Nanobody substitutions against addiction module toxin RelE

The nanobody (VHH) covers a surface of the addiction module toxin RelE made up of the N-terminal strand and the helices that follow it. This surface offers strand backbone for hydrogen bonding, hydrophobic side chains interspersed with arginines, and a cluster of acidic residues. All structures and outcomes here are computed, so statements about binding describe how good a modelled interface looks and have not been tested by experiment.

Target sequence: MYTVDYTRQALKTHSKLPRNIALQIREKMADITEDPYAQHGNVTKLQNRAGYGLRVGDWRVIYNIDRGKTIIIVIKIGTRGEVYR

Starting nanobody: EVQLVESGGGVVQPGGSLRLSCAASGFTFSRSYMEWVRQAPGKGPEWVSSINHDGSTTLYADSVKGRFTISRDNSKNTLYLQMNSLRPEDTALYYCARGINYRNLSEYRLFVYSSQGTLVTVSS

Numbering runs sequentially along each chain and does not follow an antibody scheme. In the starting design, most contacts come from the binder's CDR3 loop. Binder N101 and R103 pair with the backbone of target V4, binder R98 reaches target D31 and E34, and binder residues 110 to 114 lie against the helices. Each mutant is compared with the working design, the best one up to that point.

R31Q leaves predicted binding about the same. Arginine and glutamine at this CDR1 position both only graze target E34, which suggests that the charge contributes little. Binder L110 loses its contact with target S15 at no evident cost. The substitution is not kept.

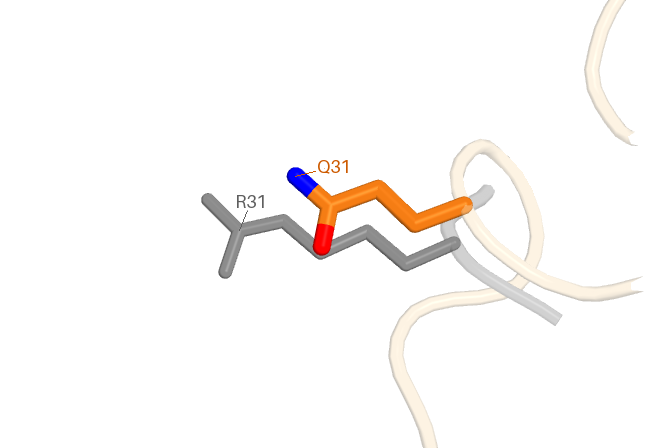
R31Q, with the old side chain in gray and the new one in orange; target residues, blue in the close-ups, are too distant to be drawn here. Dashes in these pictures mark polar contacts in a single prediction; the text goes by what most predictions agree on, which may be fewer bonds.

The double mutant R98N/I100E is predicted to weaken binding. In the working design, binder R98 forms salt bridges with target D31 and E34, while binder I100 rests among target V4, R26, M29 and A30. The mutant cannot be placed reliably on the target and is dropped. Removing a complementary charge and putting a carboxylate into a largely nonpolar site could both hurt, but their effects are not separated here.

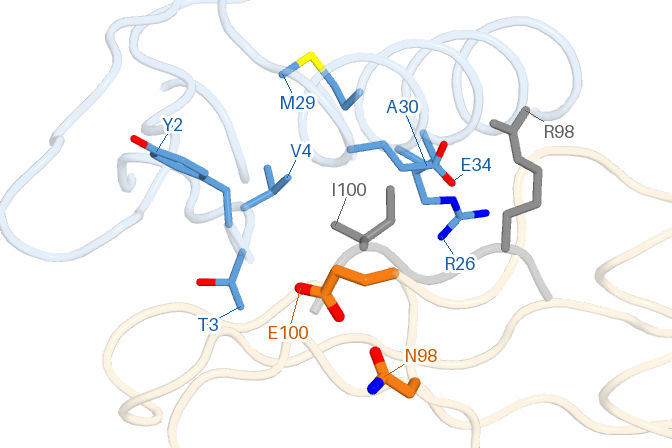
R98N/I100E with target Y2, T3, V4, R26, M29, A30 and E34.

With F111W, no appreciable change in binding is expected. Either ring lies against target R26. That arginine loses its salt bridge to binder E35 and its backbone hydrogen bond with binder R98, but gains a backbone hydrogen bond with binder V112. These changes may roughly cancel, and F111 stays.

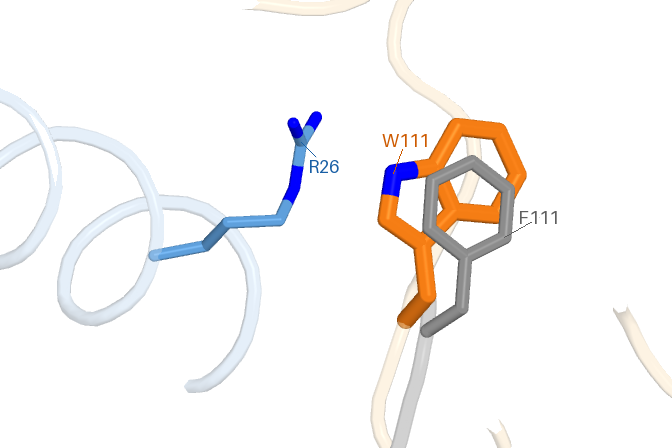
F111W beside target R26.

R103F/N104H weakens predicted binding. Binder R103 runs along the target strand, pairing with the backbone of V4, touching T3 and forming a salt bridge with D5, whereas binder N104 has no consistent partner. Phenylalanine cannot replace the charge pairing, which is a plausible cause, though the mutant's placement is uncertain and the histidine may also matter. Neither substitution is kept.

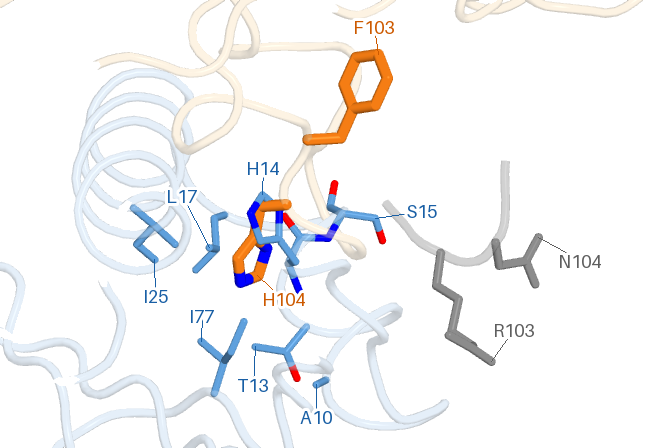
R103F/N104H overlaid on the earlier design's pose, with target A10, T13, H14, S15, L17, I25 and I77.

Y33F leaves predicted binding essentially unchanged. Without its hydroxyl, the binder's ring still touches target M1 but no longer reaches target T33, and binder N101 loses its contact with target M1. These contacts appear dispensable in the starting design, and Y33 stays.

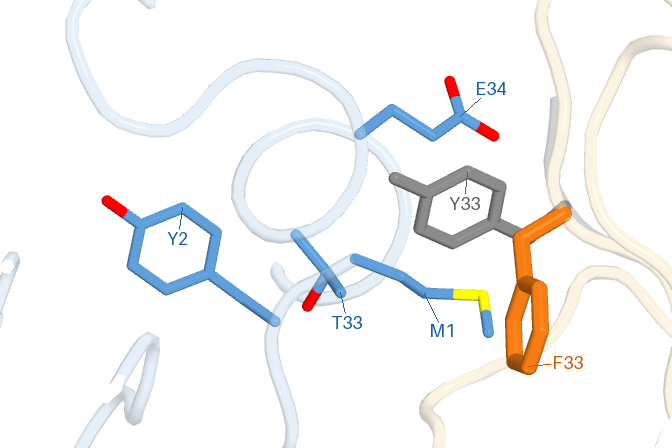
Y33F with target M1, Y2, T33 and E34.

L110H is predicted to weaken binding. The binder's leucine sits in a patch formed by target Y6, L11, H14 and S15, and with histidine there is no dependable model of the complex. A flat, polar ring probably suits this patch less well than an aliphatic side chain. The starting sequence remains the working design.

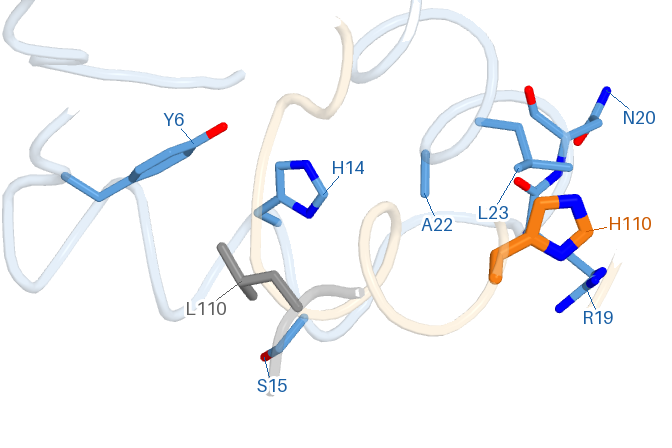
L110H overlaid on the earlier design's pose, with target residues including Y6, H14, S15 and R19.

L110I is predicted to strengthen binding and enters the working design. Isoleucine touches the same target residues as leucine: Y6, L11, H14 and S15. Its branching closer to the backbone may fit the patch better, but the contacts alone do not explain the gain.

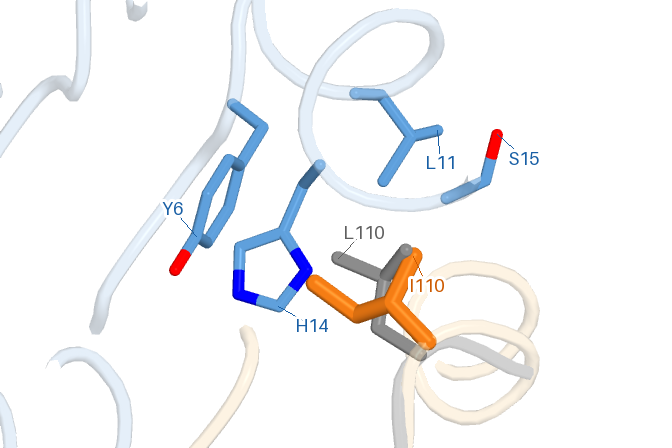
L110I with target Y6, L11, H14 and S15.

R98N on its own is predicted to weaken binding greatly. In the working design, binder R98 now forms salt bridges with target E27, D31 and E34, lies over target A30 and makes a backbone hydrogen bond to target R26. The mutant has no well-defined binding position. Short, neutral asparagine presumably can neither span the acidic cluster nor offset its charge, so R98 stays.

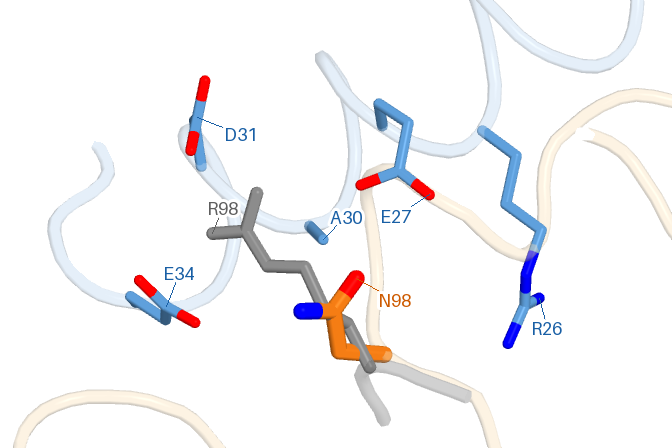
R98N overlaid on the earlier design's pose, with target R26, E27, A30, D31 and E34.

E107I strengthens predicted binding and is carried forward alongside L110I. The binder's glutamate touches target D5, Y6 and L11 and hydrogen bonds to the Y6 backbone, but it also holds a negative charge next to that of D5. Isoleucine keeps only the packing against Y6, while binder Y113 gains packing against target R19. Relief of charge repulsion probably outweighs the lost contacts.

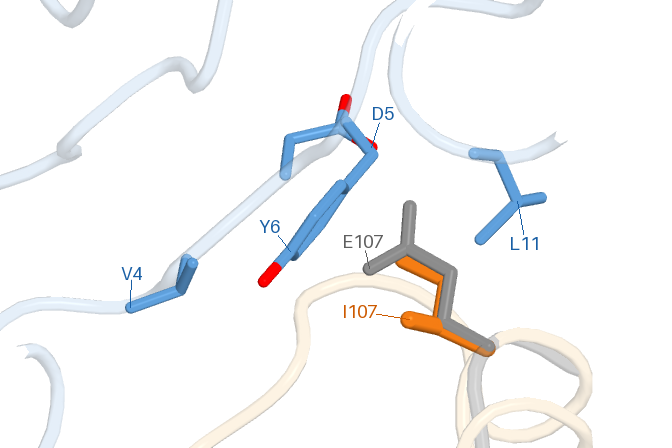
E107I with target V4, D5, Y6 and L11.

With Y102S/F111L, binding is predicted to weaken. Binder Y102 lies against target V4 and Y6 and hydrogen bonds to target R26, whereas serine bonds only to the V4 backbone. Binder N101 and R103 lose their own backbone pairing with V4. Leucine at 111 still meets target R26, and binder Y33 gains contacts with target T33 and E34. Disturbed strand pairing is a likely cause, although neither substitution is isolated. Both are dropped.

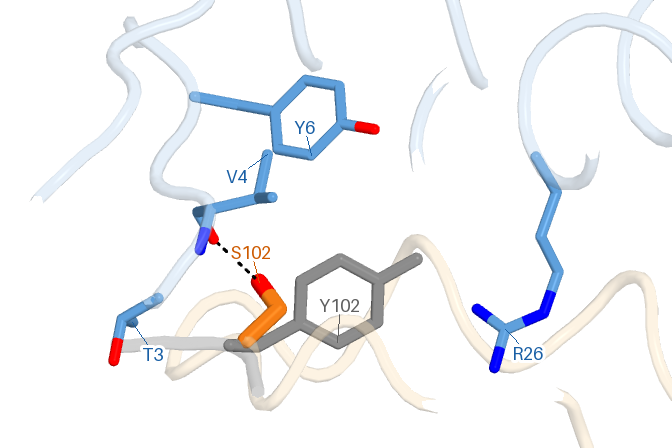
Y102S with target T3, V4, Y6 and R26.

Y33F, now made in the design carrying E107I/L110I, is predicted to weaken binding sharply and is not kept. The ring still touches target M1, and the losses lie elsewhere: binder I110, V112 and Y113 no longer pack against target Y6, A22 and R19, respectively. The local contacts do not explain why a previously neutral substitution is costly here. Its effect may depend on how the rest of the binder is seated.

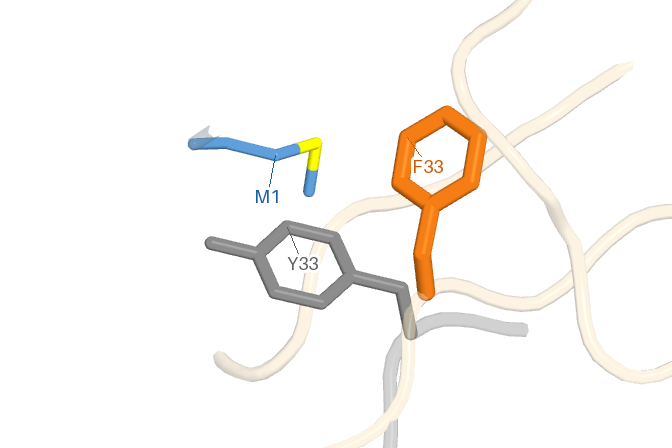
Y33F beside target M1.

For N101Y, the prediction is weaker binding. Tyrosine preserves the contacts with target M1 and T3 and the backbone pairing with target V4. However, binder R98 loses its salt bridge to target E27, binder Y102 its hydrogen bond to target R26, and binder I110 its contact with target Y6. The bulkier residue may shift the whole loop, and N101 stays.

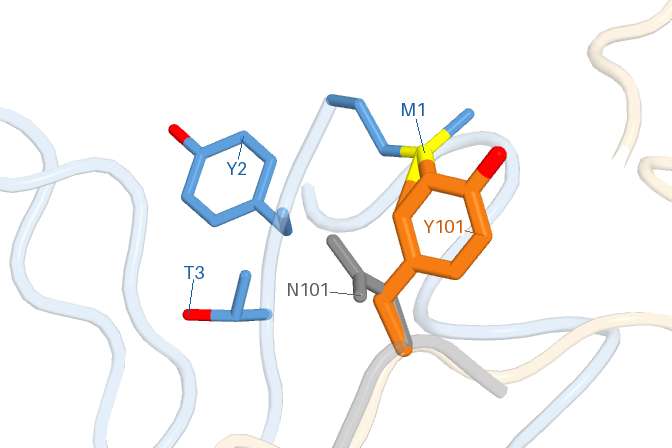
N101Y with target M1, Y2 and T3.

Y102E brings a large drop in predicted binding and is discarded. It removes the ring that covers target V4 and Y6 and the hydroxyl available to target R26, and no reliable bound arrangement emerges. Glutamate could in principle pair with the arginine, but the site seems to need the aromatic surface, a reading that also fits the earlier serine mutant.

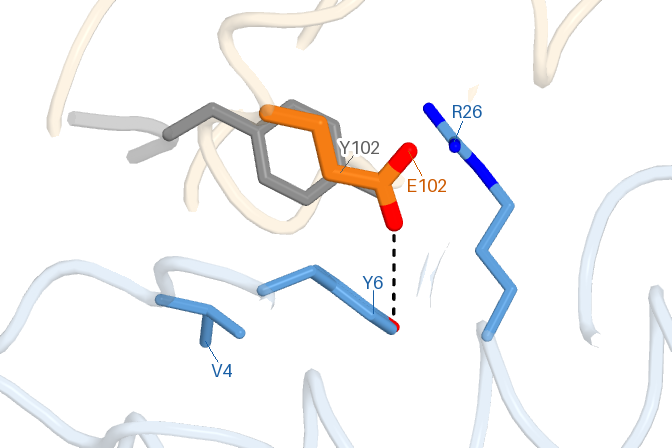
Y102E with target V4, Y6 and R26.

I107Y/Y113H is predicted to strengthen binding, and both substitutions join the working design. Where binder I107 touches only target Y6, tyrosine extends across target D5, Y6 and L11 and hydrogen bonds to D5 without bringing back a negative charge. Histidine at 113 keeps the packing and backbone hydrogen bond with target R19 and adds a further hydrogen bond to it. Binder N101 gains a hydrogen bond to target T3 and binder R103 regains its salt bridge with target D5, while binder I100 loses touch with target M29. Better polar complementarity may explain the result, but neither substitution can be credited alone.

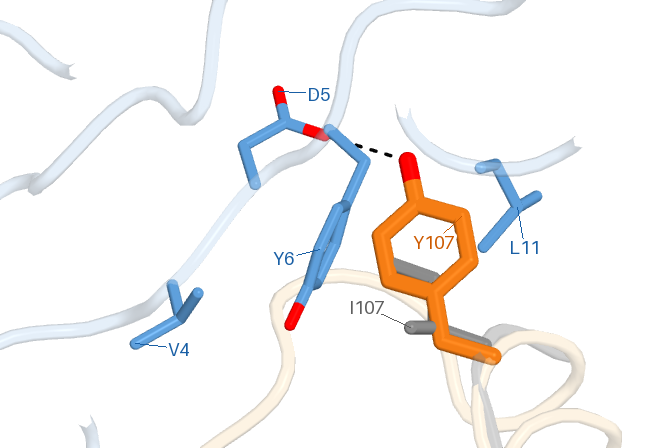
I107Y with target V4, D5, Y6 and L11.

R109W is expected to weaken binding. Binder R109 touches target L11, and tryptophan reaches target S15 as well. Along the strand, however, binder N101 loses its hydrogen bond to target T3, and binder R103 loses both its contact with T3 and its salt bridge with target D5. The extra helix contact seems to come at the strand's expense, so R109 stays.

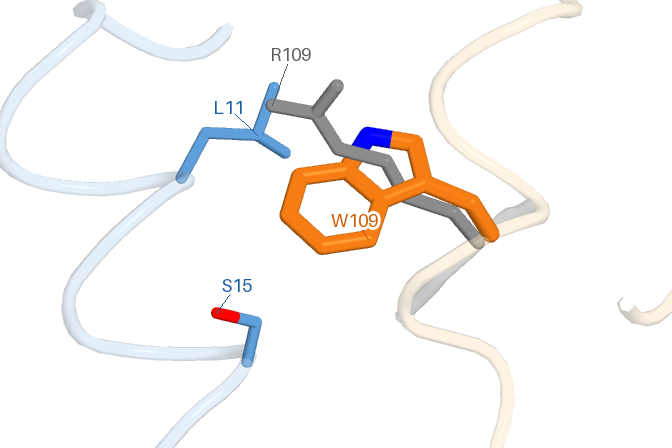
R109W with target L11 and S15.

S32G/V112P is predicted to weaken binding severely. Glycine gives up the hydrogen bond from binder S32 to target E34, while proline keeps the valine's contacts with target A22 and L23. Binder F111 gains contacts with target Y6, L11 and H14, as binder I110 and R109 lose theirs with Y6 and L11, respectively. The hydrogen bond from binder Y102 to target R26 also disappears. Proline may reshape the loop, but its effect cannot be separated from that of glycine, and neither is kept.

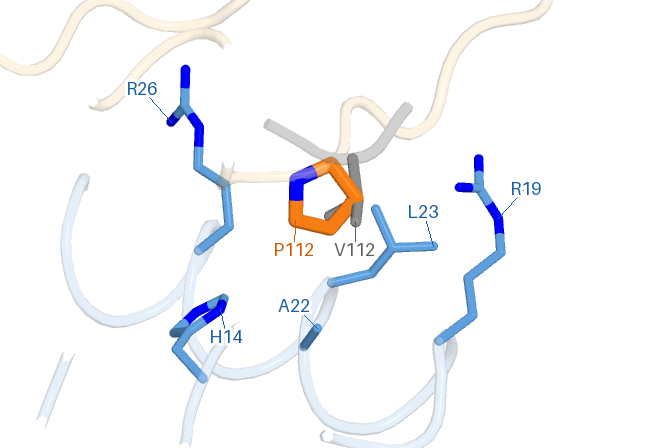
V112P with target H14, R19, A22, L23 and R26.

The best design overall carries E107Y/L110I/Y113H. It is predicted to bind far more strongly than the starting nanobody, and its interface is modelled with confidence.

Final sequence: EVQLVESGGGVVQPGGSLRLSCAASGFTFSRSYMEWVRQAPGKGPEWVSSINHDGSTTLYADSVKGRFTISRDNSKNTLYLQMNSLRPEDTALYYCARGINYRNLSYYRIFVHSSQGTLVTVSS

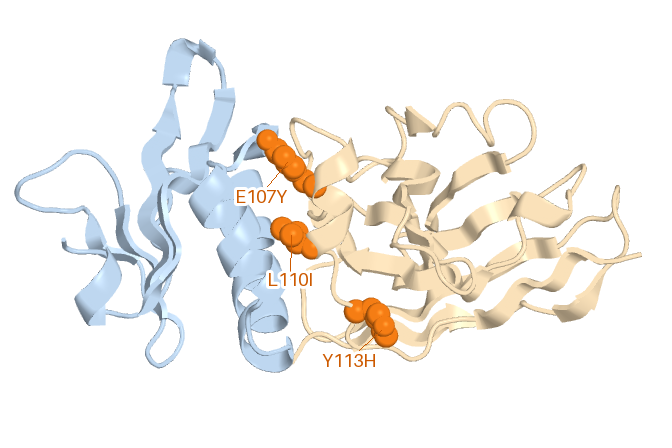
The whole final complex, with the target in pale blue, the binder in pale orange and the side chains that differ from the start as orange spheres.

The predictions favor a binder that matches RelE's charges while holding onto its N-terminal strand. Arginine at binder position 98 faces the acidic cluster of target E27, D31 and E34, with binder S32 also bonding to E34. Binder N101 and R103 pair with the backbone of target V4, hydrophobic binder I100 sits between strand and helix, and binder Y102 links target V4 and Y6 to R26. An uncharged residue is preferred at binder position 107, and the best combination has tyrosine there together with histidine at 113, facing target R19. Binder position 110 does best with an aliphatic side chain, isoleucine ahead of leucine.

The predictions disfavor a negative charge beside target D5, glutamate at binder position 102, histidine at 110, loss of the arginine at 98, and large aromatic residues at 101 or 109. Removing the hydroxyl of binder Y33 is risky, since its cost depends on the surrounding sequence. The binder pairs R103F/N104H, Y102S/F111L and S32G/V112P are also best avoided, although the share of each substitution is unresolved.